Binder substitutions against a DUF3006 protein

The surface that the binder covered had two parts: a patch of strands and a loop, rich in charged residues, and a helical stretch where hydrophobic side chains lay among arginines and lysines. It belonged to a DUF3006 domain-containing protein from a Clostridiaceae bacterium, and the binder was an 88-residue miniprotein. All structures and binding effects here were predicted by computation, and none was measured.

Target sequence: MTGIIDRFEGGFAVVELPDGIQNFALSDCPLDLSEGQVVIIEGGSITGIDEAATAARAEKLRSRFAHLKRRSDG

Starting binder: MSKREMAEKLAKMLEDALKNGKTTAMGREYYVTSPMIRAPAKELLEFTKNNLDNLEAVLDKAGEYLENGNHTIFEIFLSMMEEIQAQQ

Backbone model:
Amino acid sequence: MTGIIDRFEGGFAVVELPDGIQNFALSDCPLDLSEGQVVIIEGGSITGIDEAATAARAEKLRSRFAHLKRRSDG
Amino acid sequence: MSKREMAEKLAKMLEDALKNGKTTAMGREYYVTSPMIRAPAKELLEFTKNNLDNLEAVLDKAGEYLENGNHTIFEIFLSMMEEIQAQQ
Repeated sequence: MTGIIDRFEGGFAVVELPDGIQNFALSDCPLDLSEGQVVIIEGGSITGIDEAATAARAEKLRSRFAHLKRRSDG
Repeated sequence: MSKREMAEKLAKMLEDALKNGKTTAMGREYYVTSPMIRAPAKELLEFTKNNLDNLEAVLDKAGEYLENGNHTIFEIFLSMMEEIQAQQ
């Protein structure tokens, strides 16, 4: 399953899942995680980054930004 | 609303978000508690306060966060600006 990293607290990633928020320990995760990334969860652990979903989310943000800039020129 | 007024409102919203540890913009609640969010939020706040007459420079500075992969702070910034524009 996948979730979106909402924030980090202590040694945990706080991840938004379809059914609620869950904390995941970072102690054995070698990944360079960042807030806003879409991560893959297997066996109760973060095992990877869903790069396609992360990129799609970034493209949506880029589109909103372009629209914002067009309106600010008015 | 003038570009200067928009920059002033953005600075106020960033300042309040840093003070409160959270903010709401465009009907979504965001936490501003992690150093990875707070550091760029402070940087953007100070840049905005020093460039109130140059909203385009402020937008370009914020755009760096998107390109650097700092998507959460960029989304917060974007939602704040969208909310400000909705007040026009």

At the start, binder helices 3 and 4 laid L59, L66, F74, F77, L78 and M81 against target L61, F65 and L68, flanked by salt bridges to target arginines. Binder Y31, S34, M36 and I37 met the other patch, around target R7 and E35. Each round made substitutions in the parent, meaning the best binder so far.

Round 1 tried A39S, which was predicted to be harmless. Neither alanine nor serine at this helix 2 position kept hold of the target, so the added hydroxyl had no partner there. The parent was retained.

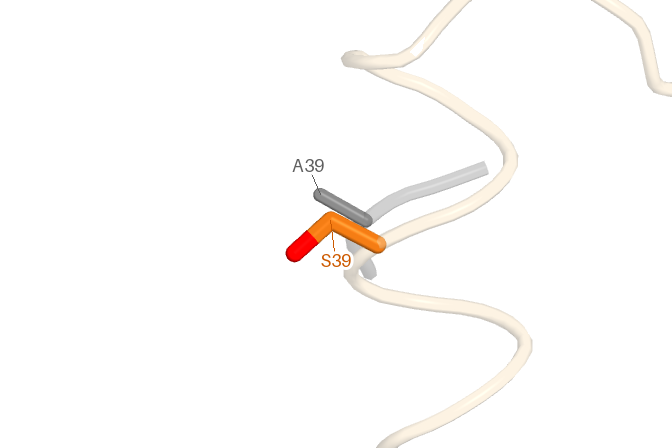
Binder A39S, with no target residue near enough to draw; close-ups show old side chains gray, new ones orange and target residues blue. Throughout, dashed lines are the polar contacts of just the one model drawn; the discussion ignores those that don't recur across predictions.

In round 2, M36Y with Q85H left predicted binding about the same and was not kept. On helix 2, tyrosine preserved methionine's contact with target E35 but not F8. On helix 4, histidine still touched target R71 but gave up glutamine's packing and backbone hydrogen bond at target L68, suggesting that these were dispensable.

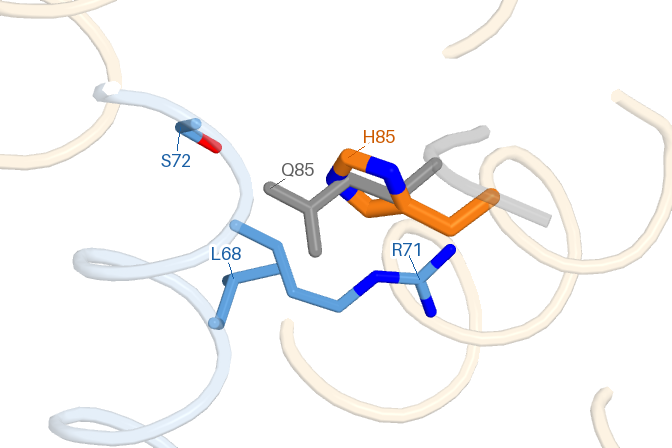
Binder Q85H beside target L68, R71 and S72.

P40Q and T48I, in round 3, were predicted neither to stabilize nor to destabilize the complex. Both helix 2 positions lacked a lasting target contact before and after, and the parent stood.

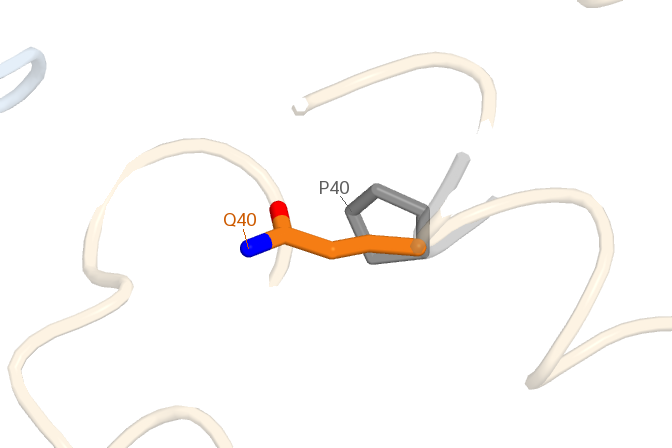
Binder P40Q, with no target residue close enough to show.

Round 4 paired L66V with E75I, and the model found binding about as likely as before. The shorter valine on helix 3 withdrew from target L61 and R62, while isoleucine on helix 4 kept target L61 but lost the salt bridge to R57. A new bridge from binder D60 to target K69 may have compensated. Neither substitution went forward.

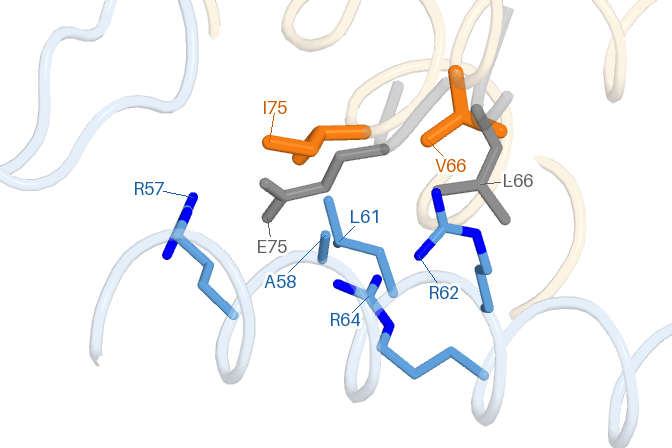
Binder E75I and L66V near target R57, L61, R62 and R64.

Round 5 combined I37A, P40K, L44F and S79D, a set predicted to be harmless but not adopted. Alanine no longer reached target E35, and binder positions 40 and 44 stayed off the interface. On helix 4, aspartate turned serine's hydrogen bond with target R64 into a salt bridge, so gains and losses may have cancelled.

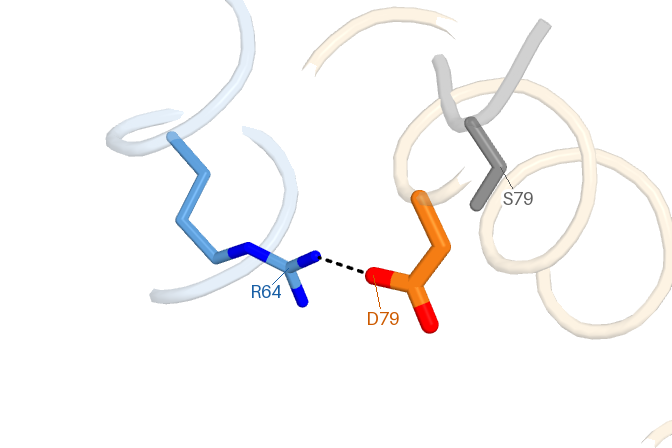
Binder S79D next to target R64.

M36N and I37A made no real difference to predicted binding in round 6, and the parent stayed. Both positions lost their packing against target E35, and the first also let go of target F8. The original hydrophobic side chains had apparently contributed little beside that carboxylate.

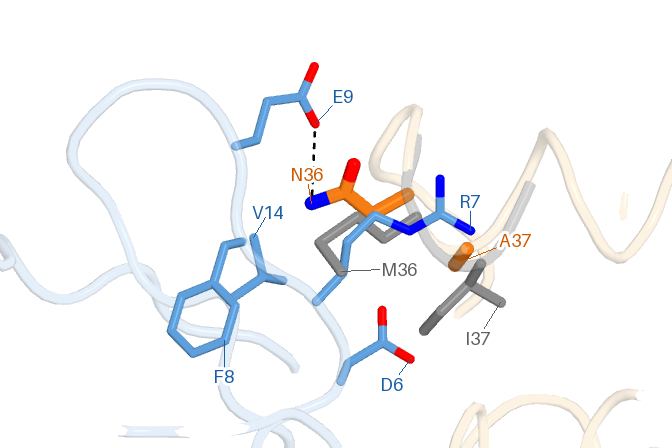
Binder M36N and I37A near target D6, R7, F8 and E9, with the old binder laid onto the new pose.

Round 7 brought M36S and T72Q, which together were predicted to stabilize the complex. Serine hydrogen bonded to target E35, where methionine had only rested against it. On helix 4, threonine had bonded to the backbone of target G36; the longer glutamine bonded to target D6 and R57, spanning both parts of the site. Polar partners plausibly suited these charged groups, though this round could not divide the credit. The pair entered the parent.

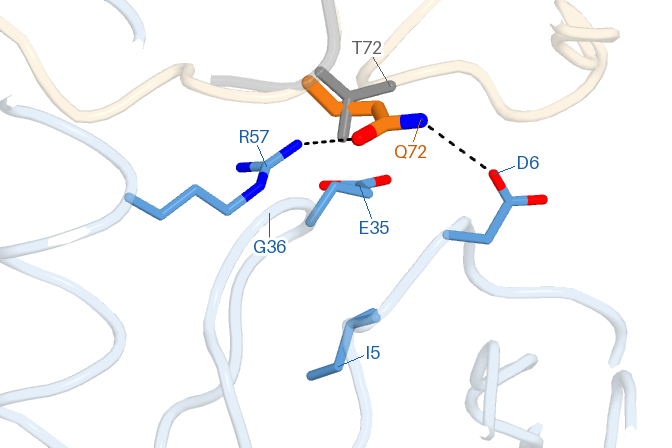
Binder T72Q among target D6, E35, G36 and R57.

With I37K in round 8, the design was more likely to bind, by the model, and became the parent. Isoleucine had merely leaned on target E35, whereas lysine formed salt bridges with target D6 and E35 and a hydrogen bond to the D6 backbone. Since alanine had been tolerated in earlier combinations, the gain probably came from complementing the acidic patch rather than from removing isoleucine.

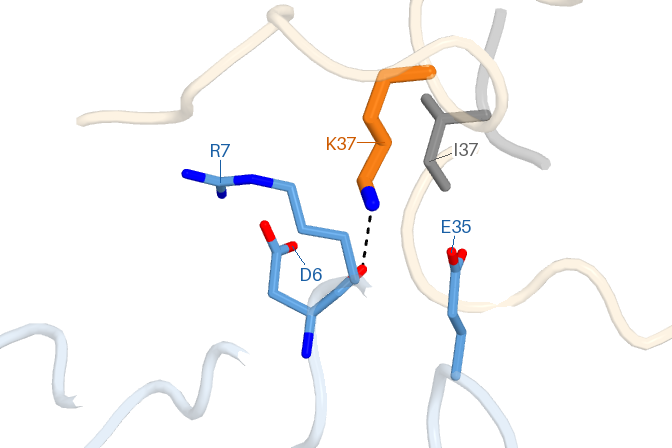
Binder I37K with target D6, R7 and E35.

Round 9 tried R28P, T33D, S34A and K37N, a combination predicted to be harmful and dropped. Proline in strand 2 removed a salt bridge to target E16, and asparagine gave up lysine's bonds to target D6 and E35. In the loop, aspartate lost threonine's glancing contacts while alanine stayed against target R7. The missing positive charges were a likely cause, although proline could also have strained the strand.

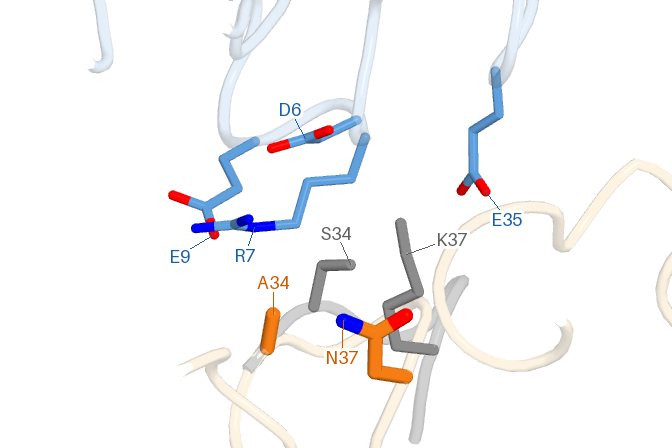
Binder K37N and S34A near target D6, R7, E9 and E35.

M81L, in round 10, was predicted to be harmless. Leucine on helix 4 lay against target L68 much as methionine had, one hydrophobic side chain standing in for another. The parent kept methionine.

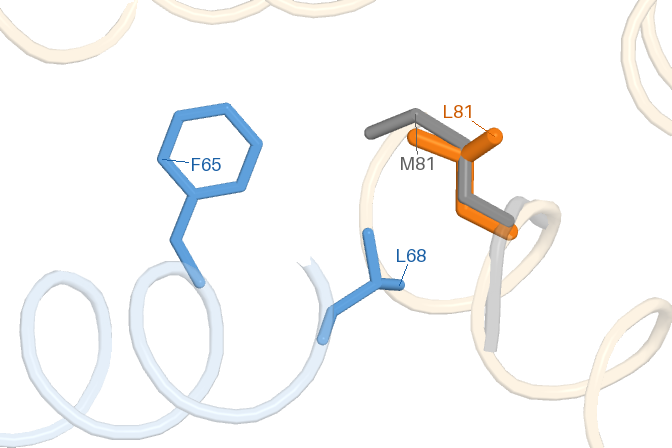
Binder M81L beside target F65 and L68.

Round 11 made the reversion Q72T, which was predicted to destabilize the complex. Threonine bonded to target E35 but lost the hydrogen bonds to target D6 and R57 and the packing around I5 and G36. This isolated the value of glutamine, probably a matter of its reach, and the parent retained it.

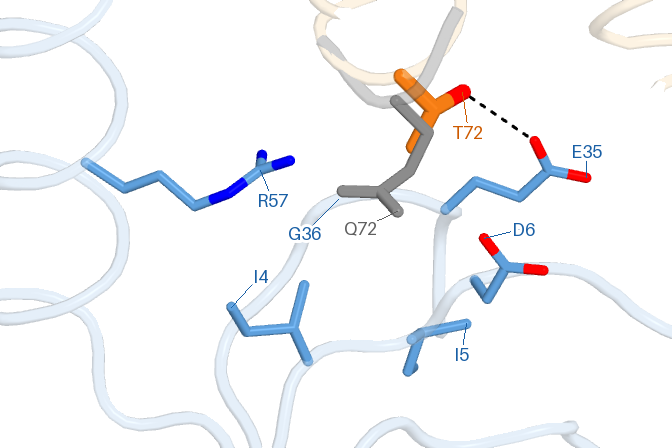
Binder Q72T among target I5, D6, E35, G36 and R57.

Y30R was predicted to be helpful in round 12. Tyrosine on strand 2 had made no persistent target contact, but arginine reached target E16, the acid that binder R28 also paired with. The added salt bridge seemed to outweigh a lost hydrogen bond from binder S79 to target R64, and the arginine was carried forward.

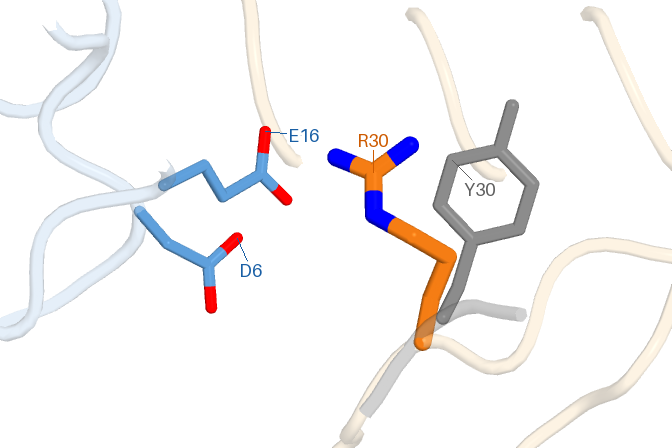
Binder Y30R with target D6 and E16.

In round 13, E67D left the predicted stability of the complex about where it was. The shorter acid on helix 3 still formed the salt bridge to target R62, so charge seemed to matter more than length. The parent was unchanged.

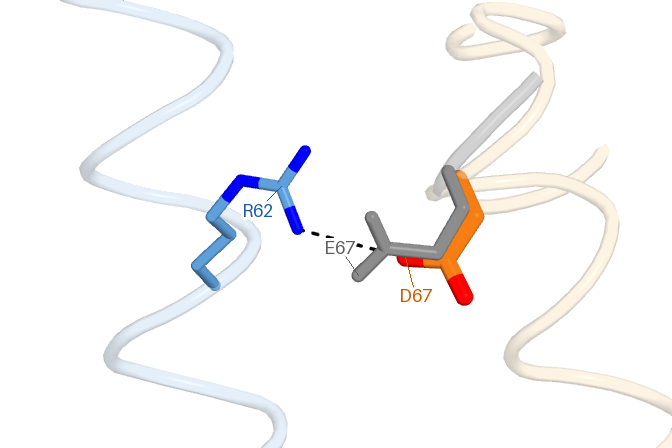
Binder E67D next to target R62.

Round 14 tested H71L, and binding was about equally likely, by the model. Leucine on helix 4 covered target A58 and L61 as histidine had, suggesting that this spot called for packing rather than a polar ring. It was not adopted in this round.

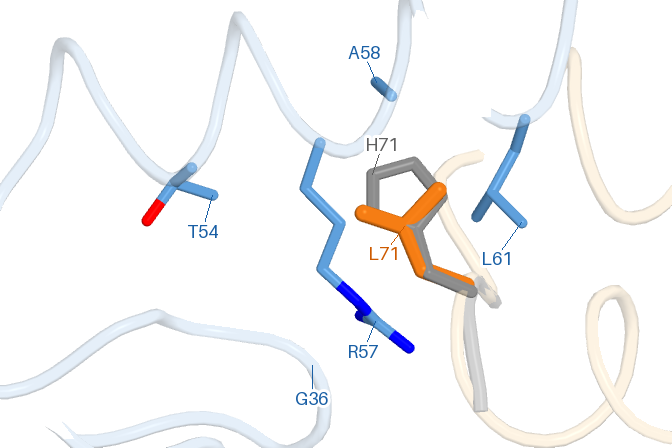
Binder H71L near target T54, R57, A58 and L61.

Round 15 combined R30N, G63K, E75Y and E82I, and the result was less likely to bind, by the model. Asparagine lost the bridge to target E16, while tyrosine and isoleucine on helix 4 removed the acids paired with target R57 and R64. Lysine on helix 3 gained packing against target F65. Lost charge pairing probably outweighed that gain, though no single substitution could be blamed, and all were discarded.

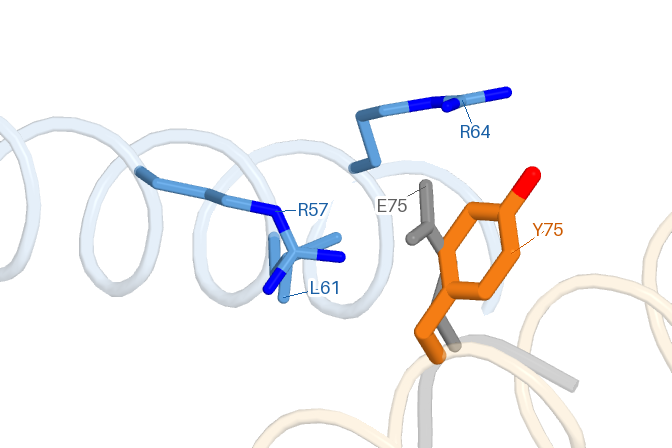
Binder E75Y with target R57, L61 and R64.

K3Y and F74Q, in round 16, were predicted to destabilize the complex severely and were rejected. On helix 1, lysine had only grazed target S72, and tyrosine added backbone hydrogen bonds to target S72 and G74. On helix 4, however, glutamine lost the phenylalanine's packing against target L61 and F65. Removing a ring from that hydrophobic patch was the likelier cause, although it was not tested alone.

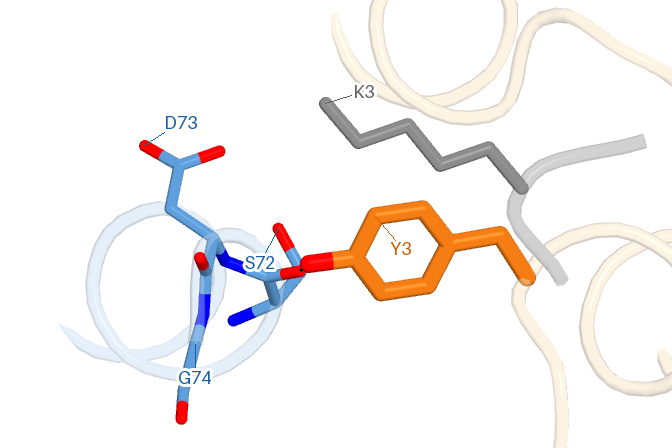
Binder K3Y beside target S72, D73 and G74.

Round 17 tried T24I, with a neutral predicted effect. This strand 1 position engaged the target with neither side chain, and the parent stayed as it was.

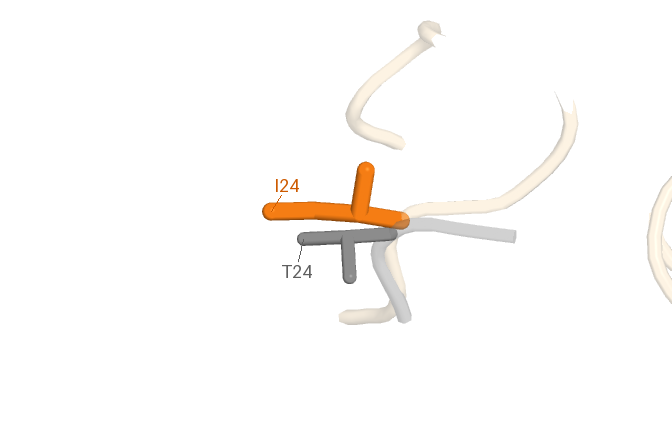
Binder T24I, with no target residue within drawing distance.

In round 18, Y31V with L78R was predicted to be harmful and was set aside. Valine on strand 2 still touched target R7. On helix 4, leucine had fitted against target R64, F65 and L68, whereas arginine left the hydrophobic pair and put its charge beside R64. Binder E75 also lost its salt bridges. Repulsion and poorer packing at binder position 78 were the natural suspects, though valine could have contributed.

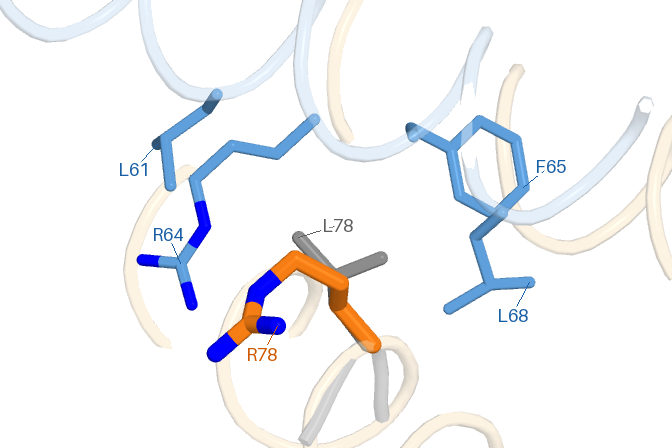
Binder L78R among target L61, R64, F65 and L68.

Round 19 joined T23V, E67D, H71L and E75S, which were predicted to stabilize the complex and were all kept. Valine on strand 1 stayed off the interface, aspartate held the bridge to target R62, and leucine covered target A58 and L61. Serine kept contact with target L61 but lost the bridges to R57 and R64, while binder L78 gained packing on target L61. These contacts did not clearly explain the gain. E67D and H71L had each been neutral alone, leaving the other substitutions or the combination as candidates.

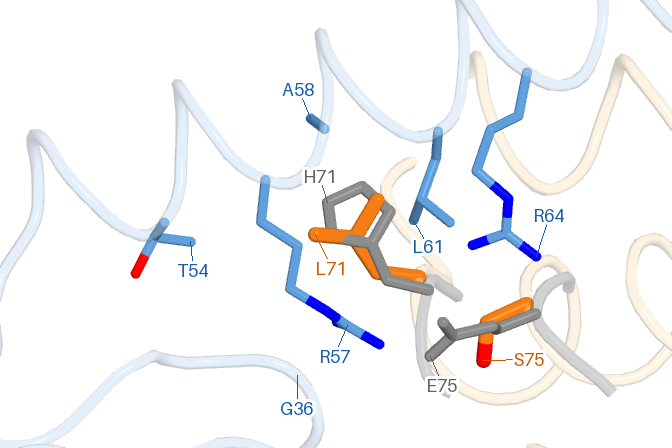
Binder H71L and E75S near target R57, A58, L61 and R64.

That design was the best overall and, by the model, far more likely to bind than the starting one, with a confidently predicted interface. It carried T23V, Y30R, M36S, I37K, E67D, H71L, T72Q and E75S.

Final binder: MSKREMAEKLAKMLEDALKNGKVTAMGRERYVTSPSKRAPAKELLEFTKNNLDNLEAVLDKAGEYLDNGNLQIFSIFLSMMEEIQAQQ

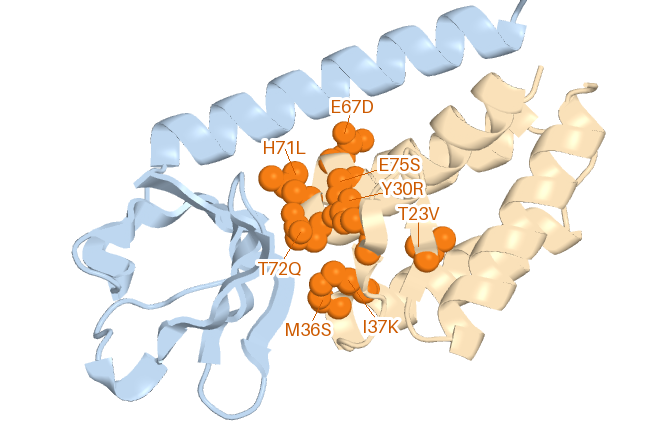
The whole final complex, with the target pale blue, the binder pale orange and side chains that differ from the start as orange spheres.

Taken together, the predictions favored positive and polar side chains facing the target's acids: lysine at binder position 37 for target D6 and E35, arginine at binder position 30 for target E16, and glutamine at binder position 72 to span target D6 and R57. Each was supported by a single substitution. Binder R28 and S36 fitted the same pattern, but were tested only alongside other changes.

Across target L61, F65 and L68, the predictions favored hydrophobic cover, apparently above all from binder F74 and L78, with leucine acceptable at binder positions 71 and 81. At the edge, either acid at binder position 67 paired with target R62 and binder E82 paired with target R64, while binder position 75 did not need a charge. What the predictions argued against was shortening binder Q72 and, judging from combined substitutions, stripping the basic residues that faced the target's acids or putting polar or positive side chains on its hydrophobic patch.